Designing a minibinder against a CheW-like domain

This site on a CheW-like domain-containing protein from Pseudomonadota poses a mixed chemical problem. Its strands present isoleucines and valines among glutamates and arginines, so a binder has to cover greasy surface while keeping nearby charges paired or in water. The starting point is a helical minibinder of 63 residues. All structures and effects on binding described here are computed, not measured.

Target sequence: MTKNLSASKEVVMEMVAVGGASTEQRSWPGQYLIVQLQGEAFGLDISSVREIIAYIVPTQIPMMPDFVVGVINLRGQVVPVIDMARRFGRPTTQIHKRSCIIILDLQDGHSRQRLGVVVDAVNEVLEFTAEQIEAAPQFGAGLRTEFIRGMGKVAGSFMILLEMGRVLSLEEMSALSAVAAEADAIGAVDSGS

Starting binder: LAMLQWLKQNMDQPEKAFKIFKKIMENAMKKYKKQGDYEKLYEAEKYYEETKKEFFKELEKNQ

Backbone model:
């Protein structure tokens, strides 16, 4: 069902582009880190990427939503880690040889916060010009539209470019940051790296 | 050196892995320079050079 949505999504985007101006297009040209989530490629704004680390098992935190994997200690800083696929309502990511954690710097109201996201692989860095980024369709993208910055045109097809600052609500990000800070304060997390 | 472990995990495609690492570090250093955060810029430059040194040392061991 979701795979057929990808084909429908392409058609819907074509119709929207024909019927309207691109003046409301989101336009964040630049470099994107291309990651894999369960066989699908997604782009992350590279300016938000702090580093890529090999997967390490996060310390689990009780009473958290199912997309929260836990926390890791990265050079003395405790960072919350989420399963991106699970956040998108997909099956829990299974860890394998190429699995890794992308460490992101994201805005949380007044300050920037660290967030780790589990992905199945990192493929490459691609550059998108403003002309190569189109608005996400209003529906049919297979993801909530607030998660989508735009659609990056590559090799005759489209790739979802994520808005990582909106994948978690401000409340969710704040709650994760508080949990990480408490774990750090009581020394509950060994350095993972 | 957290990214070093990821780089070692990708030794089957070492040029591709290093290219990704380099682009991440270049963007970080560009950001810090634009912000005038020279302490973080210096730290990023040291981290990049140390990781690069260890990566190519490891690559030489693998032929």

Each step changes the working design, meaning the best binder so far.

Step 1 changes aspartate 12 to glutamate and tyrosine 32 to methionine. Asp12, in a binder loop, forms a salt bridge with target Arg98, while Tyr32, on helix 2, hydrogen bonds to target Arg50. Swapped into the working design, the pair is predicted to impair binding. Glu12 reaches both target Lys97 and Arg98, but Met32 finds no lasting partner. The lost hydrogen bond is the likelier cause, and the pair is dropped.

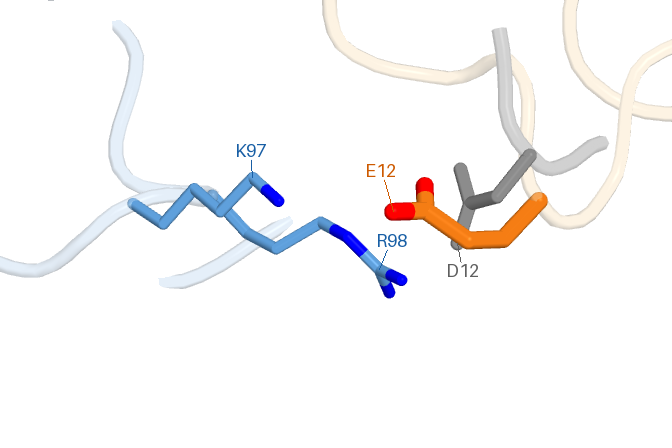
Aspartate 12 to glutamate, with the old side chain gray, the new one orange, and target Lys97 and Arg98 blue. Only one of the repeated predictions is pictured each time, with dashes for its possible hydrogen bonds; the text goes by what most predictions agree on, which may be fewer bonds.

Step 2 changes only tyrosine 32 to phenylalanine, removing the hydroxyl from the partner of target Arg50. This weakens predicted binding, so tyrosine stays. Phe32 makes no stable contact, which suggests that the ring is useful mainly for placing that hydroxyl.

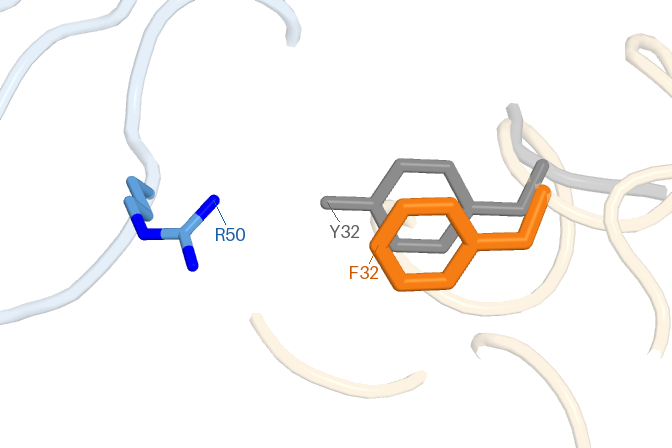
Tyrosine 32 to phenylalanine, beside target Arg50.

Step 3 changes alanine 2 to tyrosine and methionine 3 to phenylalanine on helix 1. Ala2 rests on target Ile53, and Met3 on target Glu51 and Ile52. Versus the working design, this variant is predicted to be the stronger binder, and both changes carry forward. Tyr2 extends over target Leu74 and Arg75 as well as Ile53, while Phe3 keeps the methionine's partners. Broader burial by the rings is a plausible reason, though their shares are not separated.

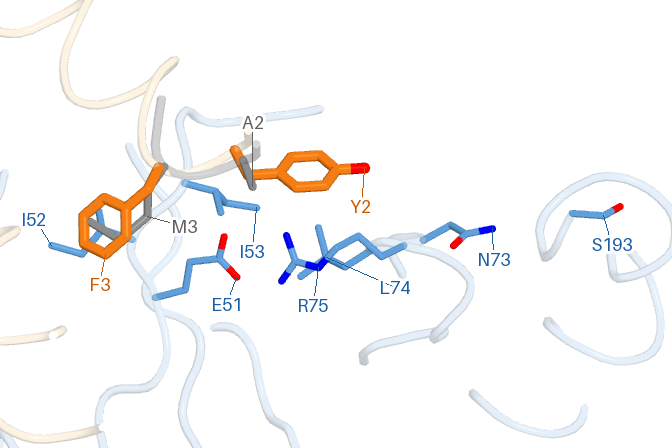
Alanine 2 to tyrosine and methionine 3 to phenylalanine, with target residues including Glu51, Ile52, Ile53, Leu74 and Arg75.

Step 4 retries tyrosine 32 to phenylalanine in this new background, where Tyr32 still bonds to target Arg50. Judged against the working design, it confers greatly diminished predicted binding and is discarded. Phe32 again lacks a partner, and a new hydrogen bond from binder Lys31 to the backbone of target Ser47 apparently cannot compensate. The contacts do not explain why the penalty is larger here.

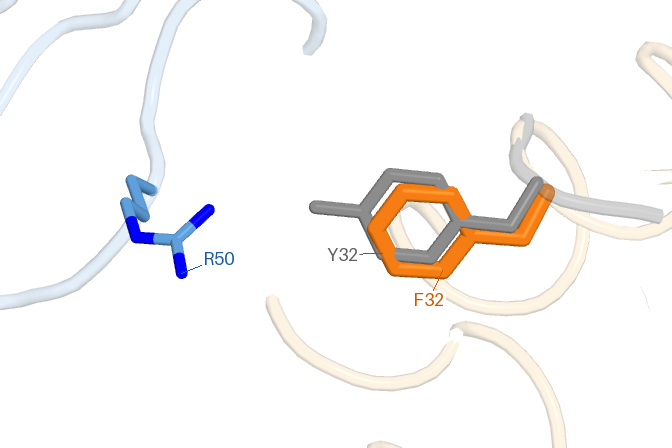
Tyrosine 32 to phenylalanine, shown with target Arg50.

Step 5 changes glutamine 5 to aspartate on helix 1 and methionine 25 to arginine on helix 2. Gln5 only grazes target Ala54, and Met25 has no consistent contact. The computed effect on binding is positive, and both are kept. Asp5 remains peripheral, Arg25 hydrogen bonds to the backbone of target Arg50, and binder Tyr47 gains a bond to target Arg75. Arginine's long reach to a backbone carbonyl may explain the gain despite the like charges, but neither change is tested alone.

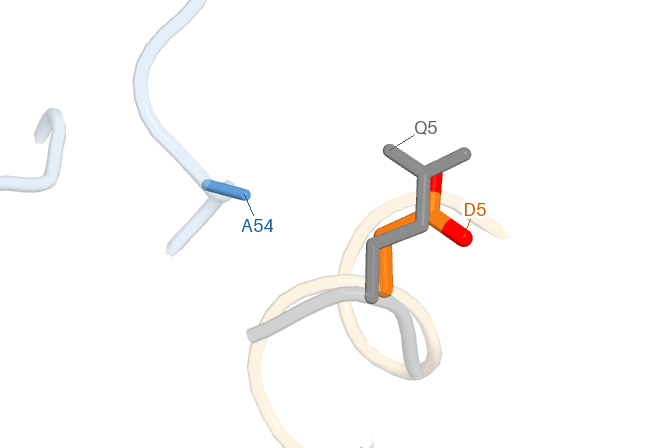
Glutamine 5 to aspartate, near target Ala54.

Step 6 changes asparagine 10 to aspartate on helix 1, where the amide hydrogen bonds to target Arg98. The computed call on binding is unfavorable, so asparagine stays. Asp10 forms a salt bridge with Arg98, but binder Asp12 loses its own, and binder Lys16 and Tyr47 also give up contacts. The neighboring carboxylates may be competing for one arginine.

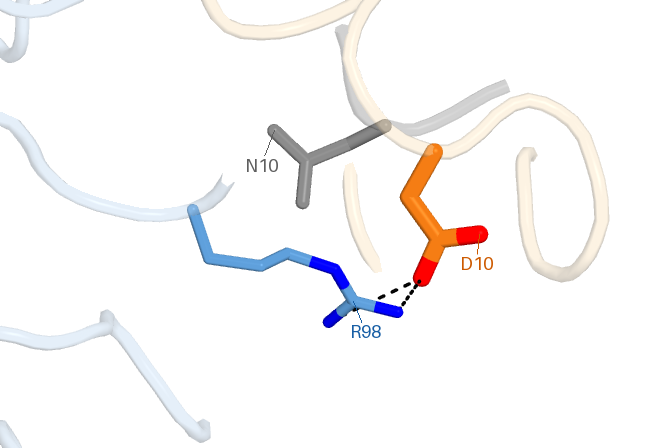
Asparagine 10 to aspartate, beside target Arg98.

Step 7 changes tryptophan 6 to arginine and glutamine 9 to tryptophan on helix 1. Trp6 covers target Ile52, Ile53, Cys100 and Val122, while Gln9 brushes target Ala54 and Lys97 through Ser99. Put into the working design, the pair sharply impairs modelled binding and is rejected. Trp9 takes over the hydrophobic patch, but the binder shifts, its Tyr2 and Phe3 lose packing, and Arg6 lands near target Arg75. Displacement and charge repulsion probably both contribute.

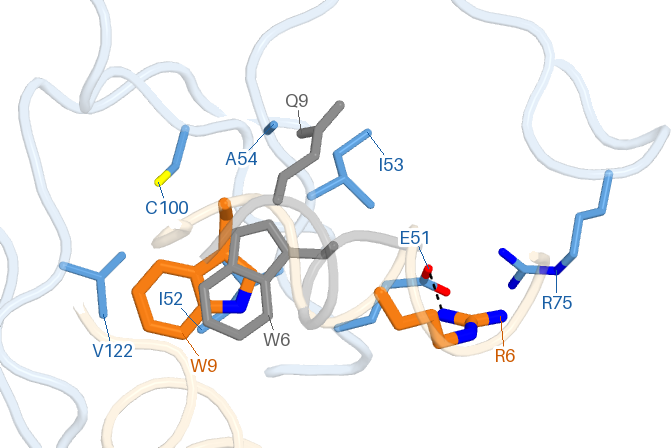
Tryptophan 6 to arginine and glutamine 9 to tryptophan, with the old binder laid onto the new pose, near target Ile52, Ile53, Arg75, Cys100 and Val122.

Step 8 changes phenylalanine 3 to leucine, replacing the ring that lies against target Glu51 and Ile52. This greatly weakens predicted binding and is not kept. Leu3 holds only Ile52, and neighboring Tyr2 loses its packing against target Arg75. A shorter, branched side chain seems unable to span the same surface.

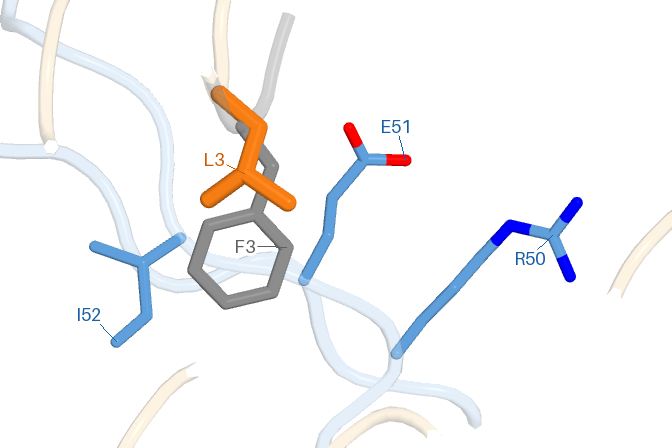
Phenylalanine 3 to leucine, with target Arg50, Glu51 and Ile52.

Step 9 changes phenylalanine 3 to tryptophan, over target Glu51 and Ile52, and aspartate 12 to glutamate, at the salt bridge to target Arg98. The variant is expected to be much the weaker binder, so the working design stands. Both new residues keep those partners, yet binder Asn10 loses its bond to Arg98 and binder Lys16 lets go of target Asn123. Either larger side chain could be nudging these neighbors out of position.

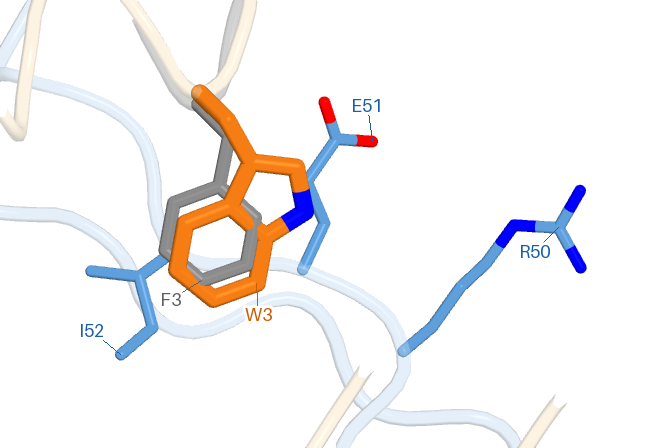
Phenylalanine 3 to tryptophan, with target Arg50, Glu51 and Ile52.

Step 10 changes tyrosine 2 to aspartate and tryptophan 6 to tyrosine. Tyr2 lies across target Ile53, Leu74 and Arg75 and bonds to that arginine's backbone, while Trp6 covers the hydrophobic patch. Together they confer diminished computed binding and are dropped. Asp2 hardly reaches the target, even with Arg75 nearby, and Tyr6 falls short of target Val122. Both probably bury too little surface.

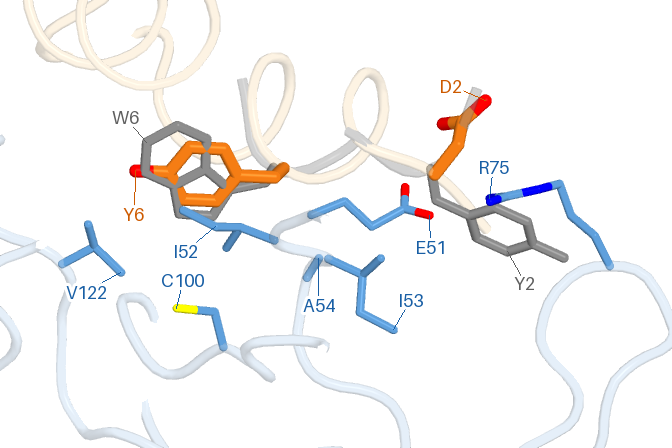
Tyrosine 2 to aspartate and tryptophan 6 to tyrosine, with target residues including Ile52, Ile53, Arg75, Cys100 and Val122.

Step 11 changes asparagine 27 to histidine, where helix 2 leans on target Ile46. The predicted effect on binding is about neutral, and asparagine stays. His27 keeps that contact and hydrogen bonds to target Gln31, while binder Tyr47 loses its bond to target Arg75. The new bond may offer little over bonding to water.

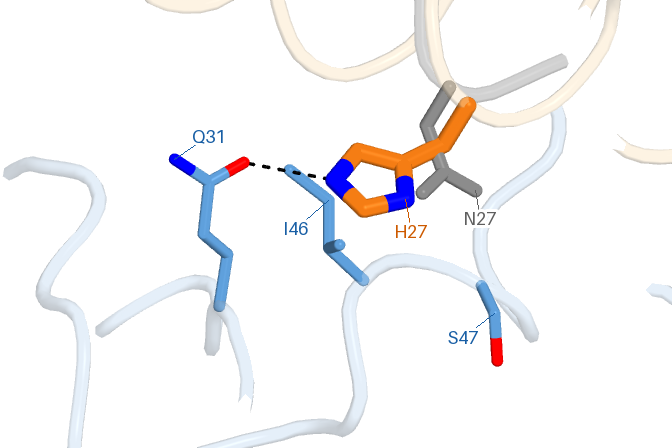
Asparagine 27 to histidine, with target Gln31, Ile46 and Ser47.

Step 12 changes phenylalanine 3 to arginine at the contact with target Glu51 and Ile52. The modelled verdict on binding is unfavorable, and phenylalanine remains. Arg3 settles on nothing, despite the nearby glutamate, suggesting that packing matters more than charge here. The contacts leave unexplained why leucine costs even more.

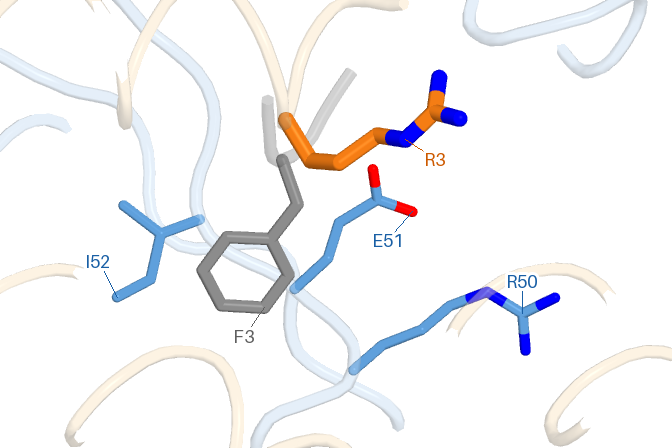
Phenylalanine 3 to arginine, with target Arg50, Glu51 and Ile52.

Step 13 changes aspartate 12 to glutamate and arginine 25 to tryptophan. The old residues engage target Arg98 and the backbone of target Arg50, respectively. In the working design, the pair is predicted to impair binding severely, and it is set aside. Glu12 keeps the salt bridge, but Trp25 only skims target Arg50 and Glu51, and binder Lys16 and Tyr47 lose hydrogen bonds. Losing the arginine's backbone bond probably matters, although glutamate may share the blame.

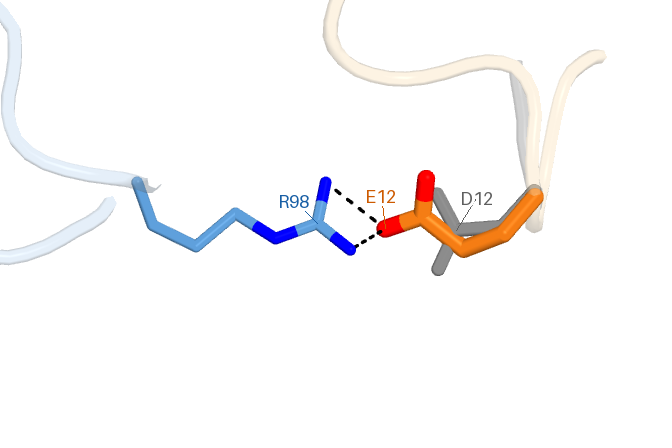
Aspartate 12 to glutamate, beside target Arg98.

Step 14 changes alanine 28 to leucine at a helix 2 position with no persistent target contact. This strengthens predicted binding and carries forward. Leu28 just brushes target Arg50. Elsewhere, binder Tyr2 gains packing against target Ile56 and Ser193, while binder Asn10 and Tyr47 lose their bonds to target Arg98 and Arg75. Leucine may help seat the helices, but its own contacts do not account for the gain.

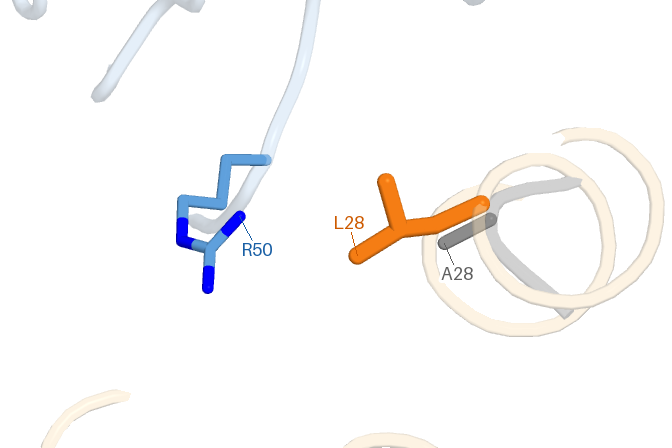
Alanine 28 to leucine, near target Arg50.

Step 15 changes asparagine 27 to serine and glutamine 35 to tyrosine on helix 2. Asn27 sits against target Ile46, and Gln35 lightly touches target Arg112. The variant is predicted to be about as good a binder as the working design, which is retained. Ser27 still meets Ile46, Tyr35 finds no regular partner, and binder Asn10 regains its bond to target Arg98. Both positions appear tolerant.

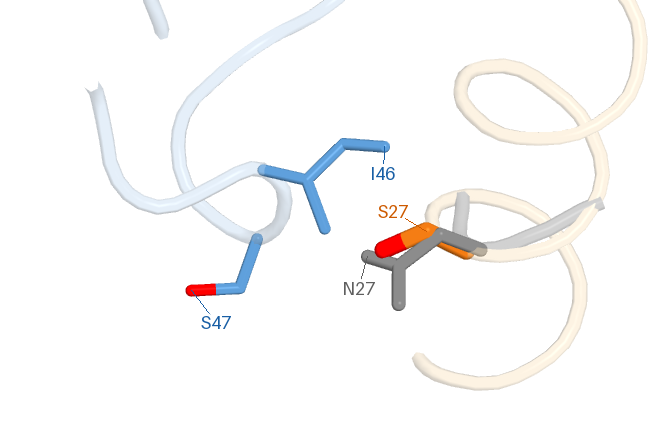
Asparagine 27 to serine, with target Ile46 and Ser47.

Step 16 changes phenylalanine 3 to tyrosine, over target Glu51 and Ile52, and tryptophan 6 to phenylalanine, on the hydrophobic patch. The pair confers greatly diminished predicted binding and is dropped. Tyr3 keeps its partners, but Phe6 loses target Ile53 and Val122, and binder Tyr2 loses packing with target Ile56, Gly192 and Ser193. New contacts from binder Gln9 to target Lys97 and Arg98 do not make up for this. The smaller ring at position 6 is a likely cause, though the added hydroxyl at position 3 could contribute.

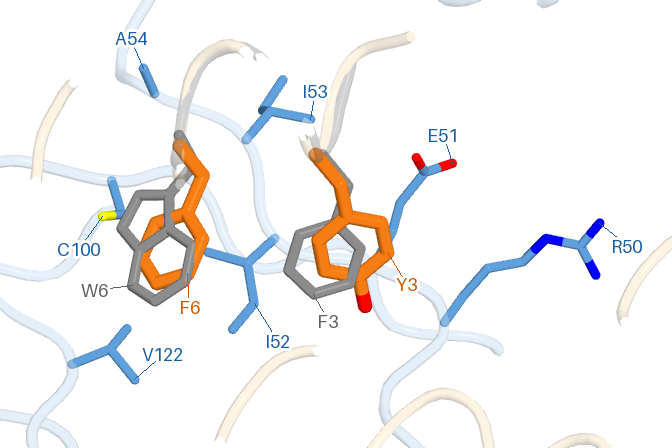
Phenylalanine 3 to tyrosine and tryptophan 6 to phenylalanine, with target Arg50 through Ala54, Cys100 and Val122.

The best design overall is the one from step 14, predicted to bind far better than the start and modelled with a confident interface. It carries alanine 2 to tyrosine, methionine 3 to phenylalanine, glutamine 5 to aspartate, methionine 25 to arginine and alanine 28 to leucine.

Final binder: LYFLDWLKQNMDQPEKAFKIFKKIRENLMKKYKKQGDYEKLYEAEKYYEETKKEFFKELEKNQ

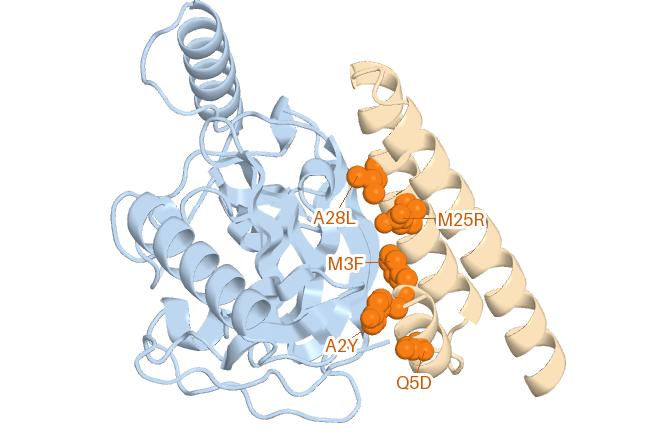
The whole final complex, with the target pale blue, the binder pale orange, and side chains that differ from the start as orange spheres.

Against this target, the predictions favor an aromatic face on helix 1: tyrosine at 2 across target Ile53, Leu74 and Arg75, phenylalanine at 3 over target Glu51 and Ile52, and tryptophan at 6 spanning target Ile52, Ile53, Cys100 and Val122. Binder Ile20 and Ile24 extend the hydrophobic contact along helix 2, though neither is varied here. Around that core, the favored design has the Tyr32 hydroxyl on target Arg50, Arg25 on that residue's backbone, Asp12 on target Arg98, and leucine rather than alanine at 28. Binder positions 27 and 35 seem to leave some freedom.

The predictions argue against shrinking the aromatics or replacing them with charges, removing the hydroxyl at 32, and adding an acid at 10. Larger rings at 3 and glutamate at 12 also look unpromising, though they are only tried alongside other changes. An added salt bridge or hydrogen bond is no guarantee of better predicted binding here, so check what it displaces.